Engineer: The target is the N-terminal region of a sugar transport-related sRNA regulator from Thermoactinomycetaceae, and the site spans helices and neighboring loops.

Target sequence: MNSIEHFLELRLHFQKVETHRSFEVSLEELAEILNCSTRNVRRLLKNMEKEGLVFWKPGGGRGRRSRLYFRCSLKKALLSHMEDLLRRGRYREAVDWIKREGLPAEVRDACFRKLLLEFSFPRIDWTDCIRMMEQSSGRFKPVLISSASGKWMIVEDGRSPAATPGRTRFSRMIKR

Starting nanobody: EVQLVESGGGLVQAGGSLRLSCVASGIGASISSMAWYRQPPGNERDWVATILVLGTDYADSVKGRFTVSRDNAKNTLYLQMNSLEPEDTATYYCWDFWDEIWGQGTLVTVSS

In silico complex, binder last:
Amino acid sequence: MNSIEHFLELRLHFQKVETHRSFEVSLEELAEILNCSTRNVRRLLKNMEKEGLVFWKPGGGRGRRSRLYFRCSLKKALLSHMEDLLRRGRYREAVDWIKREGLPAEVRDACFRKLLLEFSFPRIDWTDCIRMMEQSSGRFKPVLISSASGKWMIVEDGRSPAATPGRTRFSRMIKR
Amino acid sequence: EVQLVESGGGLVQAGGSLRLSCVASGIGASISSMAWYRQPPGNERDWVATILVLGTDYADSVKGRFTVSRDNAKNTLYLQMNSLEPEDTATYYCWDFWDEIWGQGTLVTVSS
Repeated sequence: MNSIEHFLELRLHFQKVETHRSFEVSLEELAEILNCSTRNVRRLLKNMEKEGLVFWKPGGGRGRRSRLYFRCSLKKALLSHMEDLLRRGRYREAVDWIKREGLPAEVRDACFRKLLLEFSFPRIDWTDCIRMMEQSSGRFKPVLISSASGKWMIVEDGRSPAATPGRTRFSRMIKR
Repeated sequence: EVQLVESGGGLVQAGGSLRLSCVASGIGASISSMAWYRQPPGNERDWVATILVLGTDYADSVKGRFTVSRDNAKNTLYLQMNSLEPEDTATYYCWDFWDEIWGQGTLVTVSS
């Protein structure tokens, strides 16, 4: 798990803490969230700070409480990480993040729209990624709209297509 | 509060070239997933080009003549338009897929 993934674990746990607002937290609490030792937490926080994800001020003489400050929102960090995963061809990992329990609906929906847009791009074969999304019992299903071009359209489950076959709301919403 | 501002429109003769810019500003602004649209006078807004993380695509009417690109350091999206035709006359808009916002538009007029 790299620095951005550790940051996302913290950011998700503290999702109600506003970006750019500092708060107090113990190293022990952070160690529980990240499932590691307090020594490892210090190393991970330094790495996150080096990457510009947090500002961290170690605790003073009153014990071990630190001040932590998130420099990035959960939504923007997740979008950025998912784009990096897409660039590296790690499509299943990108899909797995939007299925994460506890993810706020607004963030999940924004990230899901992002994936649907990228996967609908006609020059890339997304068949395996689309099948993985179907296997997750997700809200989205691929529909083949042109056998000649091999073009796929993704329809959000739980919402009826607004039109007959070949006229999908999603395809027009993307407005390529 | 992300904002998009297009520029670079103007009057150009058929066969000429023009480069449009779209600058994204504001906290959290990103140009990684963007599109160009155009609205000819008296008509609906038509898709022109899209640039995403995994690829770029163009409307058939502009393929080979238009090129979309971005400069991440300047947070700027570009549309290079070559071999312009009178049918390319329109107000051109950029669209941001992350924040789902439009720019204000920039007018391109292609005279014969």

How do they meet?

Analyst: All structures and binding outcomes here are computed predictions, not measurements. Numbering is sequential along each chain, not an antibody scheme. The binder's CDR1 hydrogen-bonds to target K76, E83 and K114, CDR2 lies around target L117, E118 and F121, and CDR3 forms salt bridges with target K76 and R113.

Engineer: With L52A+G55K, would the binder hold the target more firmly?

Analyst: Yes, more firmly, the predictions say. In CDR2, A52 keeps leucine's contact with target L117 but gives up E118 and F121. Where glycine only grazed target F121, K55 lies against E118 and hydrogen-bonds to the backbone of L117 and S120. Those bonds may anchor the loop, though the pose shifts and neither substitution is tested alone. This becomes the best design so far, and both substitutions carry forward.

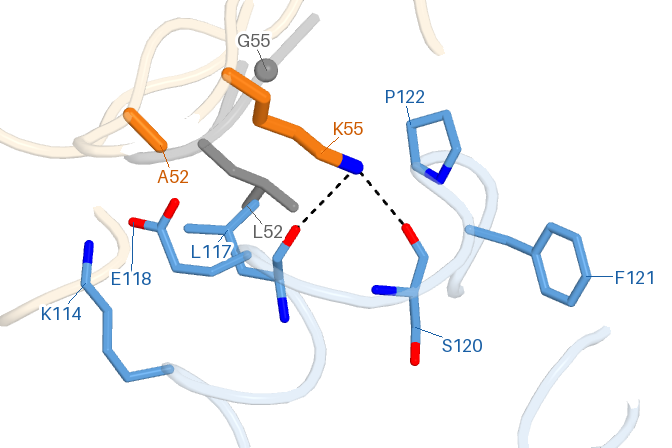
L52A+G55K is shown near target L117, E118, S120 and F121, with old side chains gray, new ones orange and target residues blue. Each close-up shows one of several predicted models, with close polar atoms joined by dashes; a bond that most other predictions lack is treated as absent in the text.

Engineer: Is my colleague right that L54M+F97I should bind more poorly than the best design so far?

Analyst: Yes, predicted binding is far poorer, with no reliable pose. Binder L54 in CDR2 rests against target L86, E118 and F119, and F97 in CDR3 against target L117 and W126. Both replacements remain hydrophobic, so shape may matter at one or both positions.

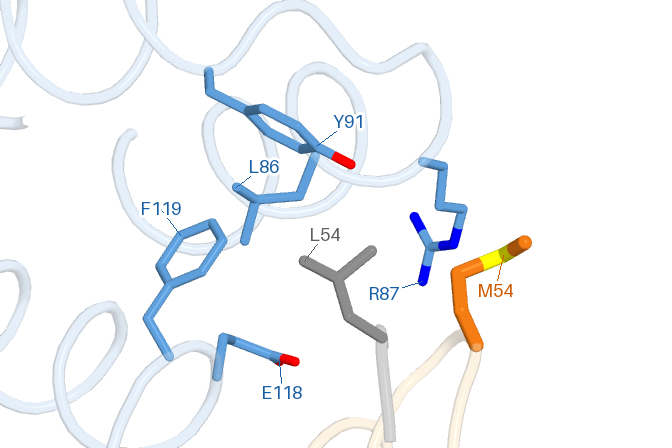
L54M is overlaid on the earlier pose near target L86, E118 and F119.

Engineer: Would D57T+D99Q be a gain or a loss?

Analyst: A large predicted loss, leaving the binder's placement uncertain. Its D57 in CDR2 only brushes target P122, but D99 in CDR3 forms a salt bridge with target K76. Neutral glutamine cannot preserve that charge pair, which plausibly contributes.

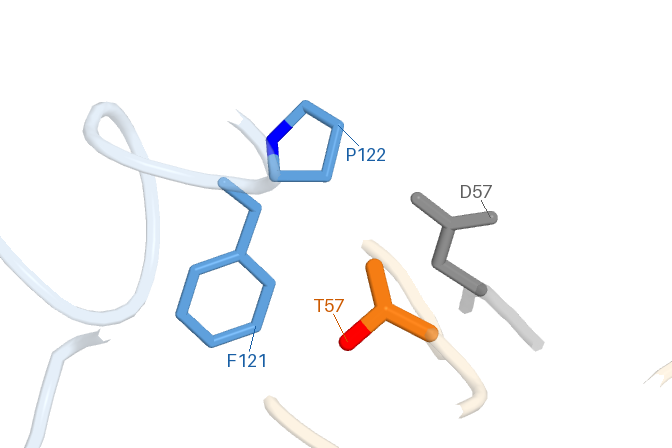
D57T appears beside target F121 and P122.

Engineer: Can I order V53I+E100R without worrying about losing binding?

Analyst: No, expect a steep drop; no dependable pose emerges. Binder V53 in CDR2 sits against target E83 and R87, where isoleucine adds bulk. E100 in CDR3 pairs with target R113, so arginine could turn attraction into repulsion.

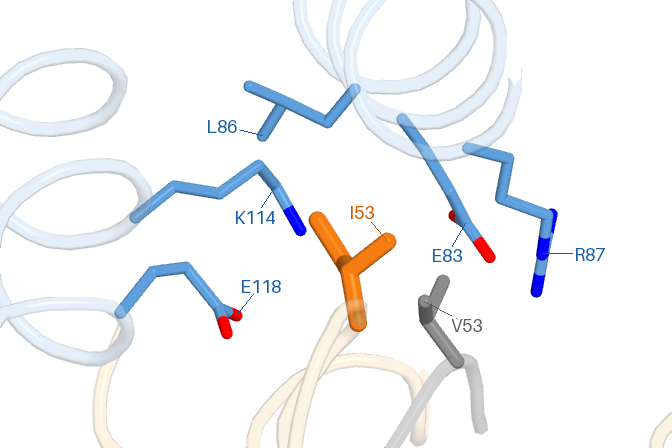
V53I is shown among target E83, R87 and E118.

Engineer: Would I27E+W98A give a firmer hold?

Analyst: No, the modelled hold is much weaker. Binder I27 in CDR1 skims target H20 and K76, while W98 in CDR3 covers target K76, L79 and S80 and hydrogen-bonds to E83. Alanine removes the ring and offers no polar interaction in exchange, but without a trustworthy pose that explanation is tentative.

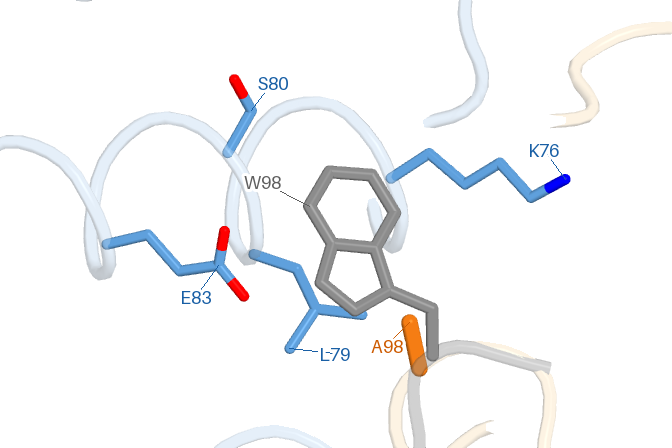
W98A is laid onto the earlier pose beside target K76, L79, S80 and E83.

Engineer: My colleague expects I27L+A52H to bind more poorly than the best design so far. Do you agree?

Analyst: Yes, far more poorly in the predictions, with the pose unresolved. Leucine is a mild change at the binder's peripheral position 27. Histidine puts a polar ring where binder A52 meets target L117, and may suit that hydrophobic neighbor badly.

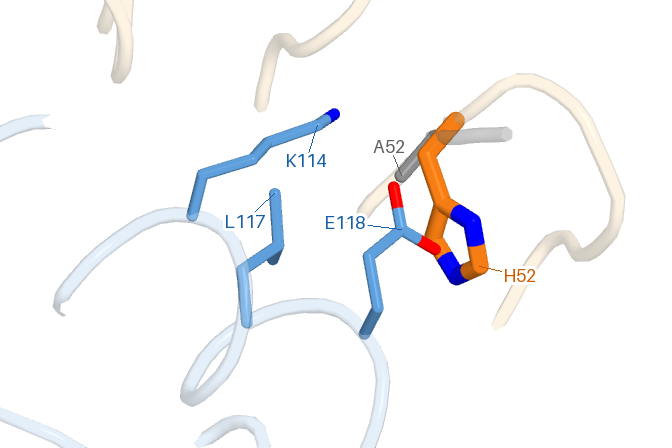
A52H is overlaid on the earlier pose near target K114, L117 and E118.

Engineer: Is A52K+E100D a gain or a loss?

Analyst: A heavy computed loss, without a credible pose. Lysine brings a long, charged side chain to the contact with target L117. Aspartate keeps binder E100's charge but may be too short to reach target R113. Either could be responsible.

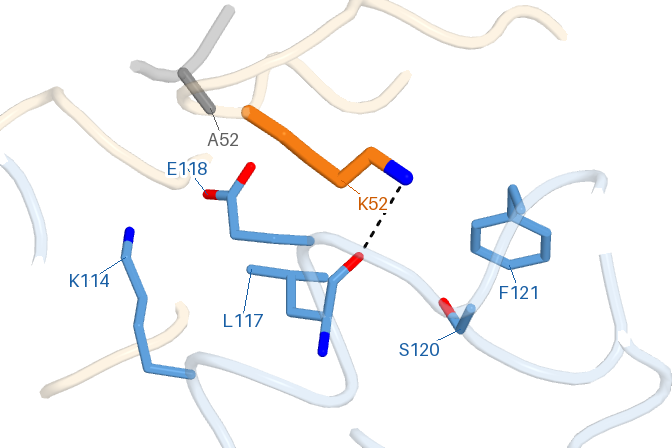
A52K appears among target K114, L117, E118 and F121.

Engineer: Could I order W98Y+D99W and count on keeping binding?

Analyst: No, predicted binding falls sharply. Tyrosine changes the ring lying against target L79 and E83, and tryptophan replaces the acid paired with target K76. The new contacts are uncertain, but this is another loss involving binder D99, suggesting its charge matters.

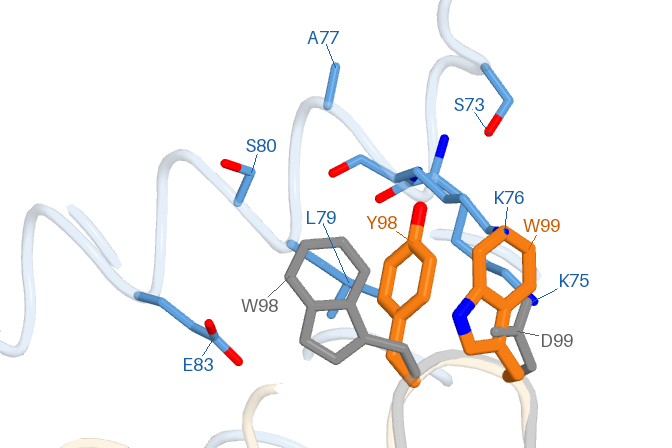
W98Y+D99W is laid onto the earlier pose near target K76, L79, S80 and E83.

Engineer: If the binder carried L54Y+E100W, would it grip more firmly?

Analyst: No, far less firmly, as modelled, and it finds no convincing placement. Tyrosine may crowd the space binder L54 fills beside target L86 and E118. Tryptophan cannot reproduce binder E100's salt bridge to target R113.

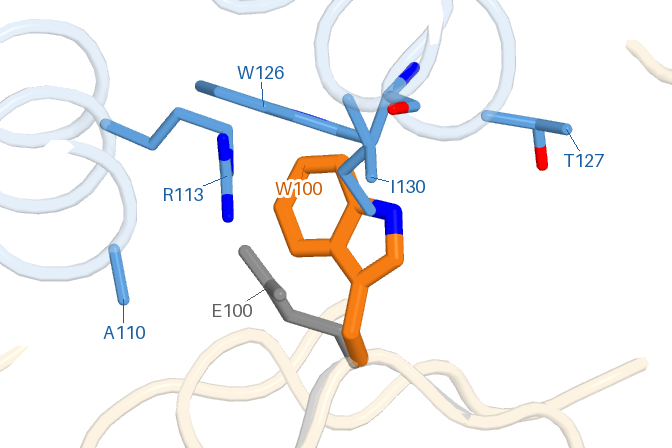
E100W is overlaid on the earlier pose near target R113, W126 and I130.

Engineer: Is it true, as my colleague thinks, that G28P+F97D should trail the best design so far?

Analyst: Yes, by a wide predicted margin. Binder G28 in CDR1 hydrogen-bonds through its backbone to target K76, and proline restricts backbone shape. Aspartate puts a charge where binder F97 meets the target's hydrophobic L117 and W126. Both are plausible costs, but no reliable pose confirms either.

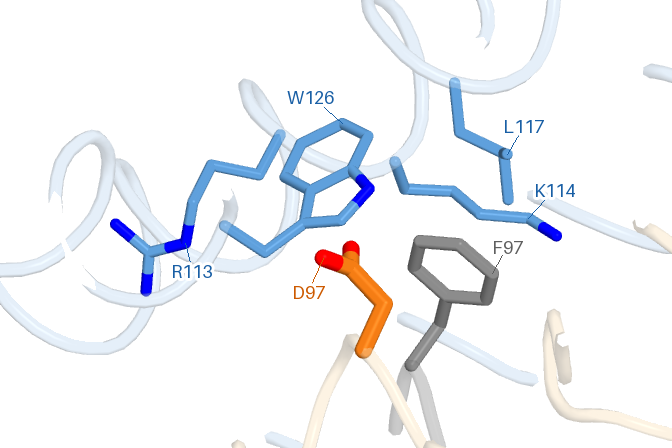
F97D is laid onto the earlier pose beside target L117 and W126.

Engineer: Would L54F+F97W mean a gain or a loss?

Analyst: A large loss is predicted, with no settled pose. Both substitutions enlarge hydrophobic side chains, one facing target L86 and E118, the other L117 and W126. At least one of these spots may lack room for more bulk.

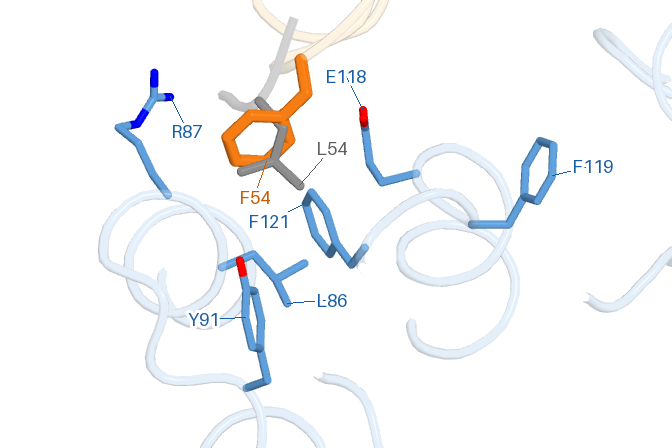
L54F is shown among target L86, Y91, E118 and F119.

Engineer: Can I order V53Y+E100W without risking binding?

Analyst: No, binding is expected to drop greatly, and the pose is uncertain. Tyrosine is much larger than the valine tucked against target E83 and R87. Tryptophan again removes the acid facing target R113, so the cause remains ambiguous.

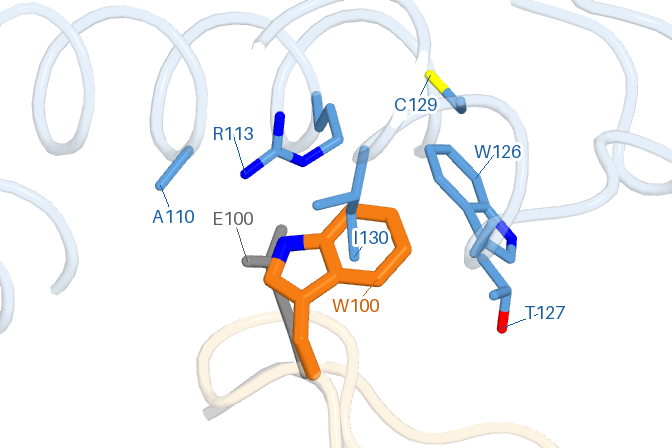
E100W is overlaid on the earlier pose near target R113, C129 and I130.

Engineer: Would V53N+D57S hold on more firmly?

Analyst: No, the predicted hold is far weaker, with no clear placement. Asparagine is near valine's size but polar, and may fit less well against target E83 and R87. Serine removes a binder charge near target P122, a contact too faint to explain much.

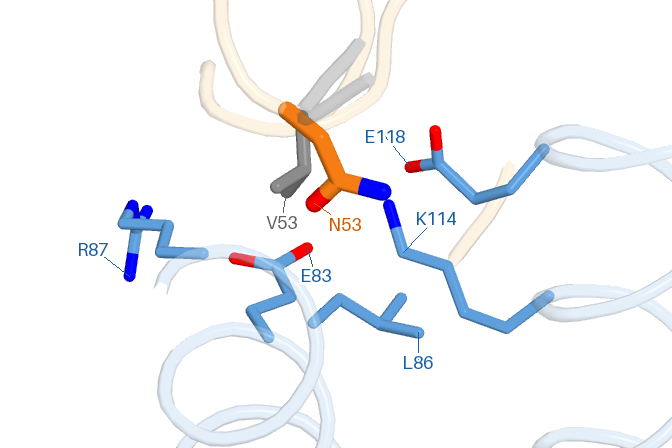
V53N is laid onto the earlier pose near target E83, R87 and E118.

Engineer: My colleague thinks K55R+W98D should bind more poorly than the best design so far. What is your opinion?

Analyst: No, it is predicted to bind more strongly. Binder R55 keeps lysine's contact with target E118 and its bond to the L117 backbone, but loses the bond to S120. Binder D98 gives up tryptophan's contacts with target K76, S80 and E83, stays against L79 and forms a salt bridge with K114.

The pose shifts too: binder S32 gains a hydrogen bond to target K114, and binder L54 trades target F119 for F121, although framework R70 approaches the like-charged target R87. Another acid plausibly suits this basic surface, but neither substitution can take sole credit. Both carry forward in the new best design so far.

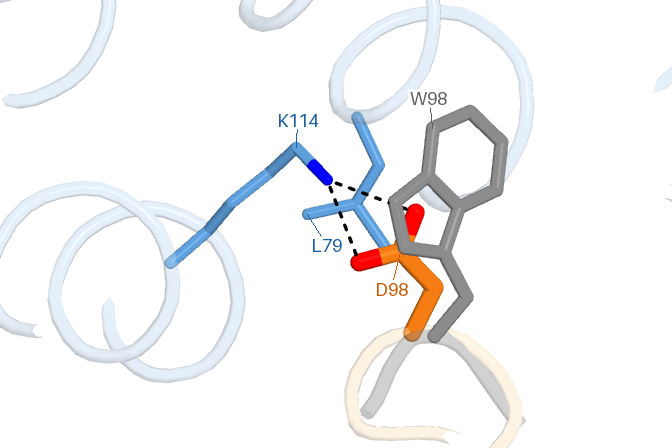
W98D appears beside target L79 and K114, with the old binder laid onto the new pose.

Engineer: Would L54I+R55Y be a gain or a loss?

Analyst: A predicted loss, with a shifted pose. Binder I54 keeps leucine's backbone bond to target E118 and its packing, except against Y91. Binder Y55 retains the bond to the target's L117 backbone, adds one to S120 and spreads over L117, S120 and F121. The contacts alone do not explain the drop, though losing Y91 or the positive charge near target E118 may contribute.

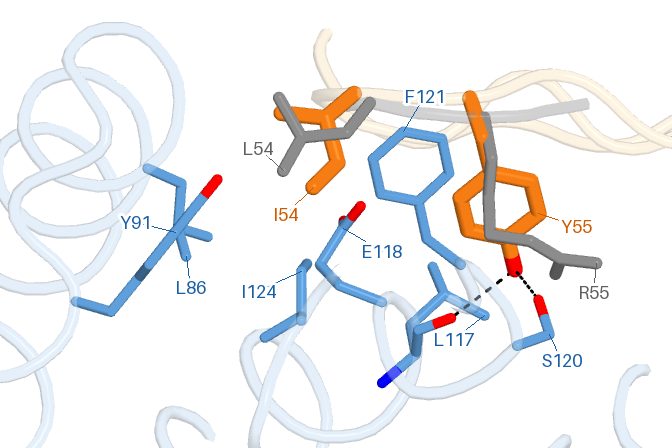
L54I+R55Y is shown among target L86, Y91, L117, E118, S120 and F121.

Engineer: Which design is best overall?

Analyst: The one carrying L52A+G55R+W98D relative to the start. Its predicted binding is far better, and its interface is modelled with confidence.

Final sequence: EVQLVESGGGLVQAGGSLRLSCVASGIGASISSMAWYRQPPGNERDWVATIAVLRTDYADSVKGRFTVSRDNAKNTLYLQMNSLEPEDTATYYCWDFDDEIWGQGTLVTVSS

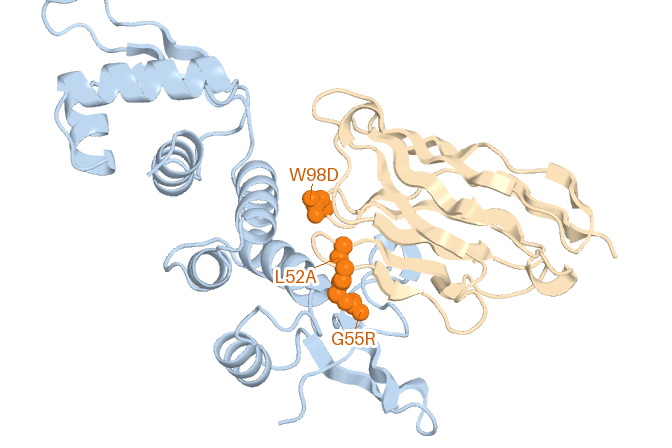
The final complex shows the target in pale blue and the binder in pale orange, with side chains that differ from the start as orange spheres.

Engineer: What does this target want from a binder?

Analyst: The predictions favor an acidic CDR3 facing the target's basic residues: D98 with target K114, D99 with target K76, and E100 with target K75, R113 and R159. Beside them, binder F97 covers target L117, while binder Y37, W95 and W102 gather around target P165.

In CDR2 they favor a small A52, aliphatic V53 and L54 whose backbones bond to target E118, and a long, positive side chain at 55 reaching the target's L117 backbone. In CDR1, the small G28, S32 and S33 supply hydrogen bonds to target K76, E83 and K114.

They disfavor mutants that remove the acid at binder 99 or 100, put histidine or lysine at 52, place aromatic rings at 53 or 54, or replace F97. Even conservative changes at 53, 54 and 100 appear only in losing mutants. Because every mutant pairs two substitutions, each preference for a single position remains an inference.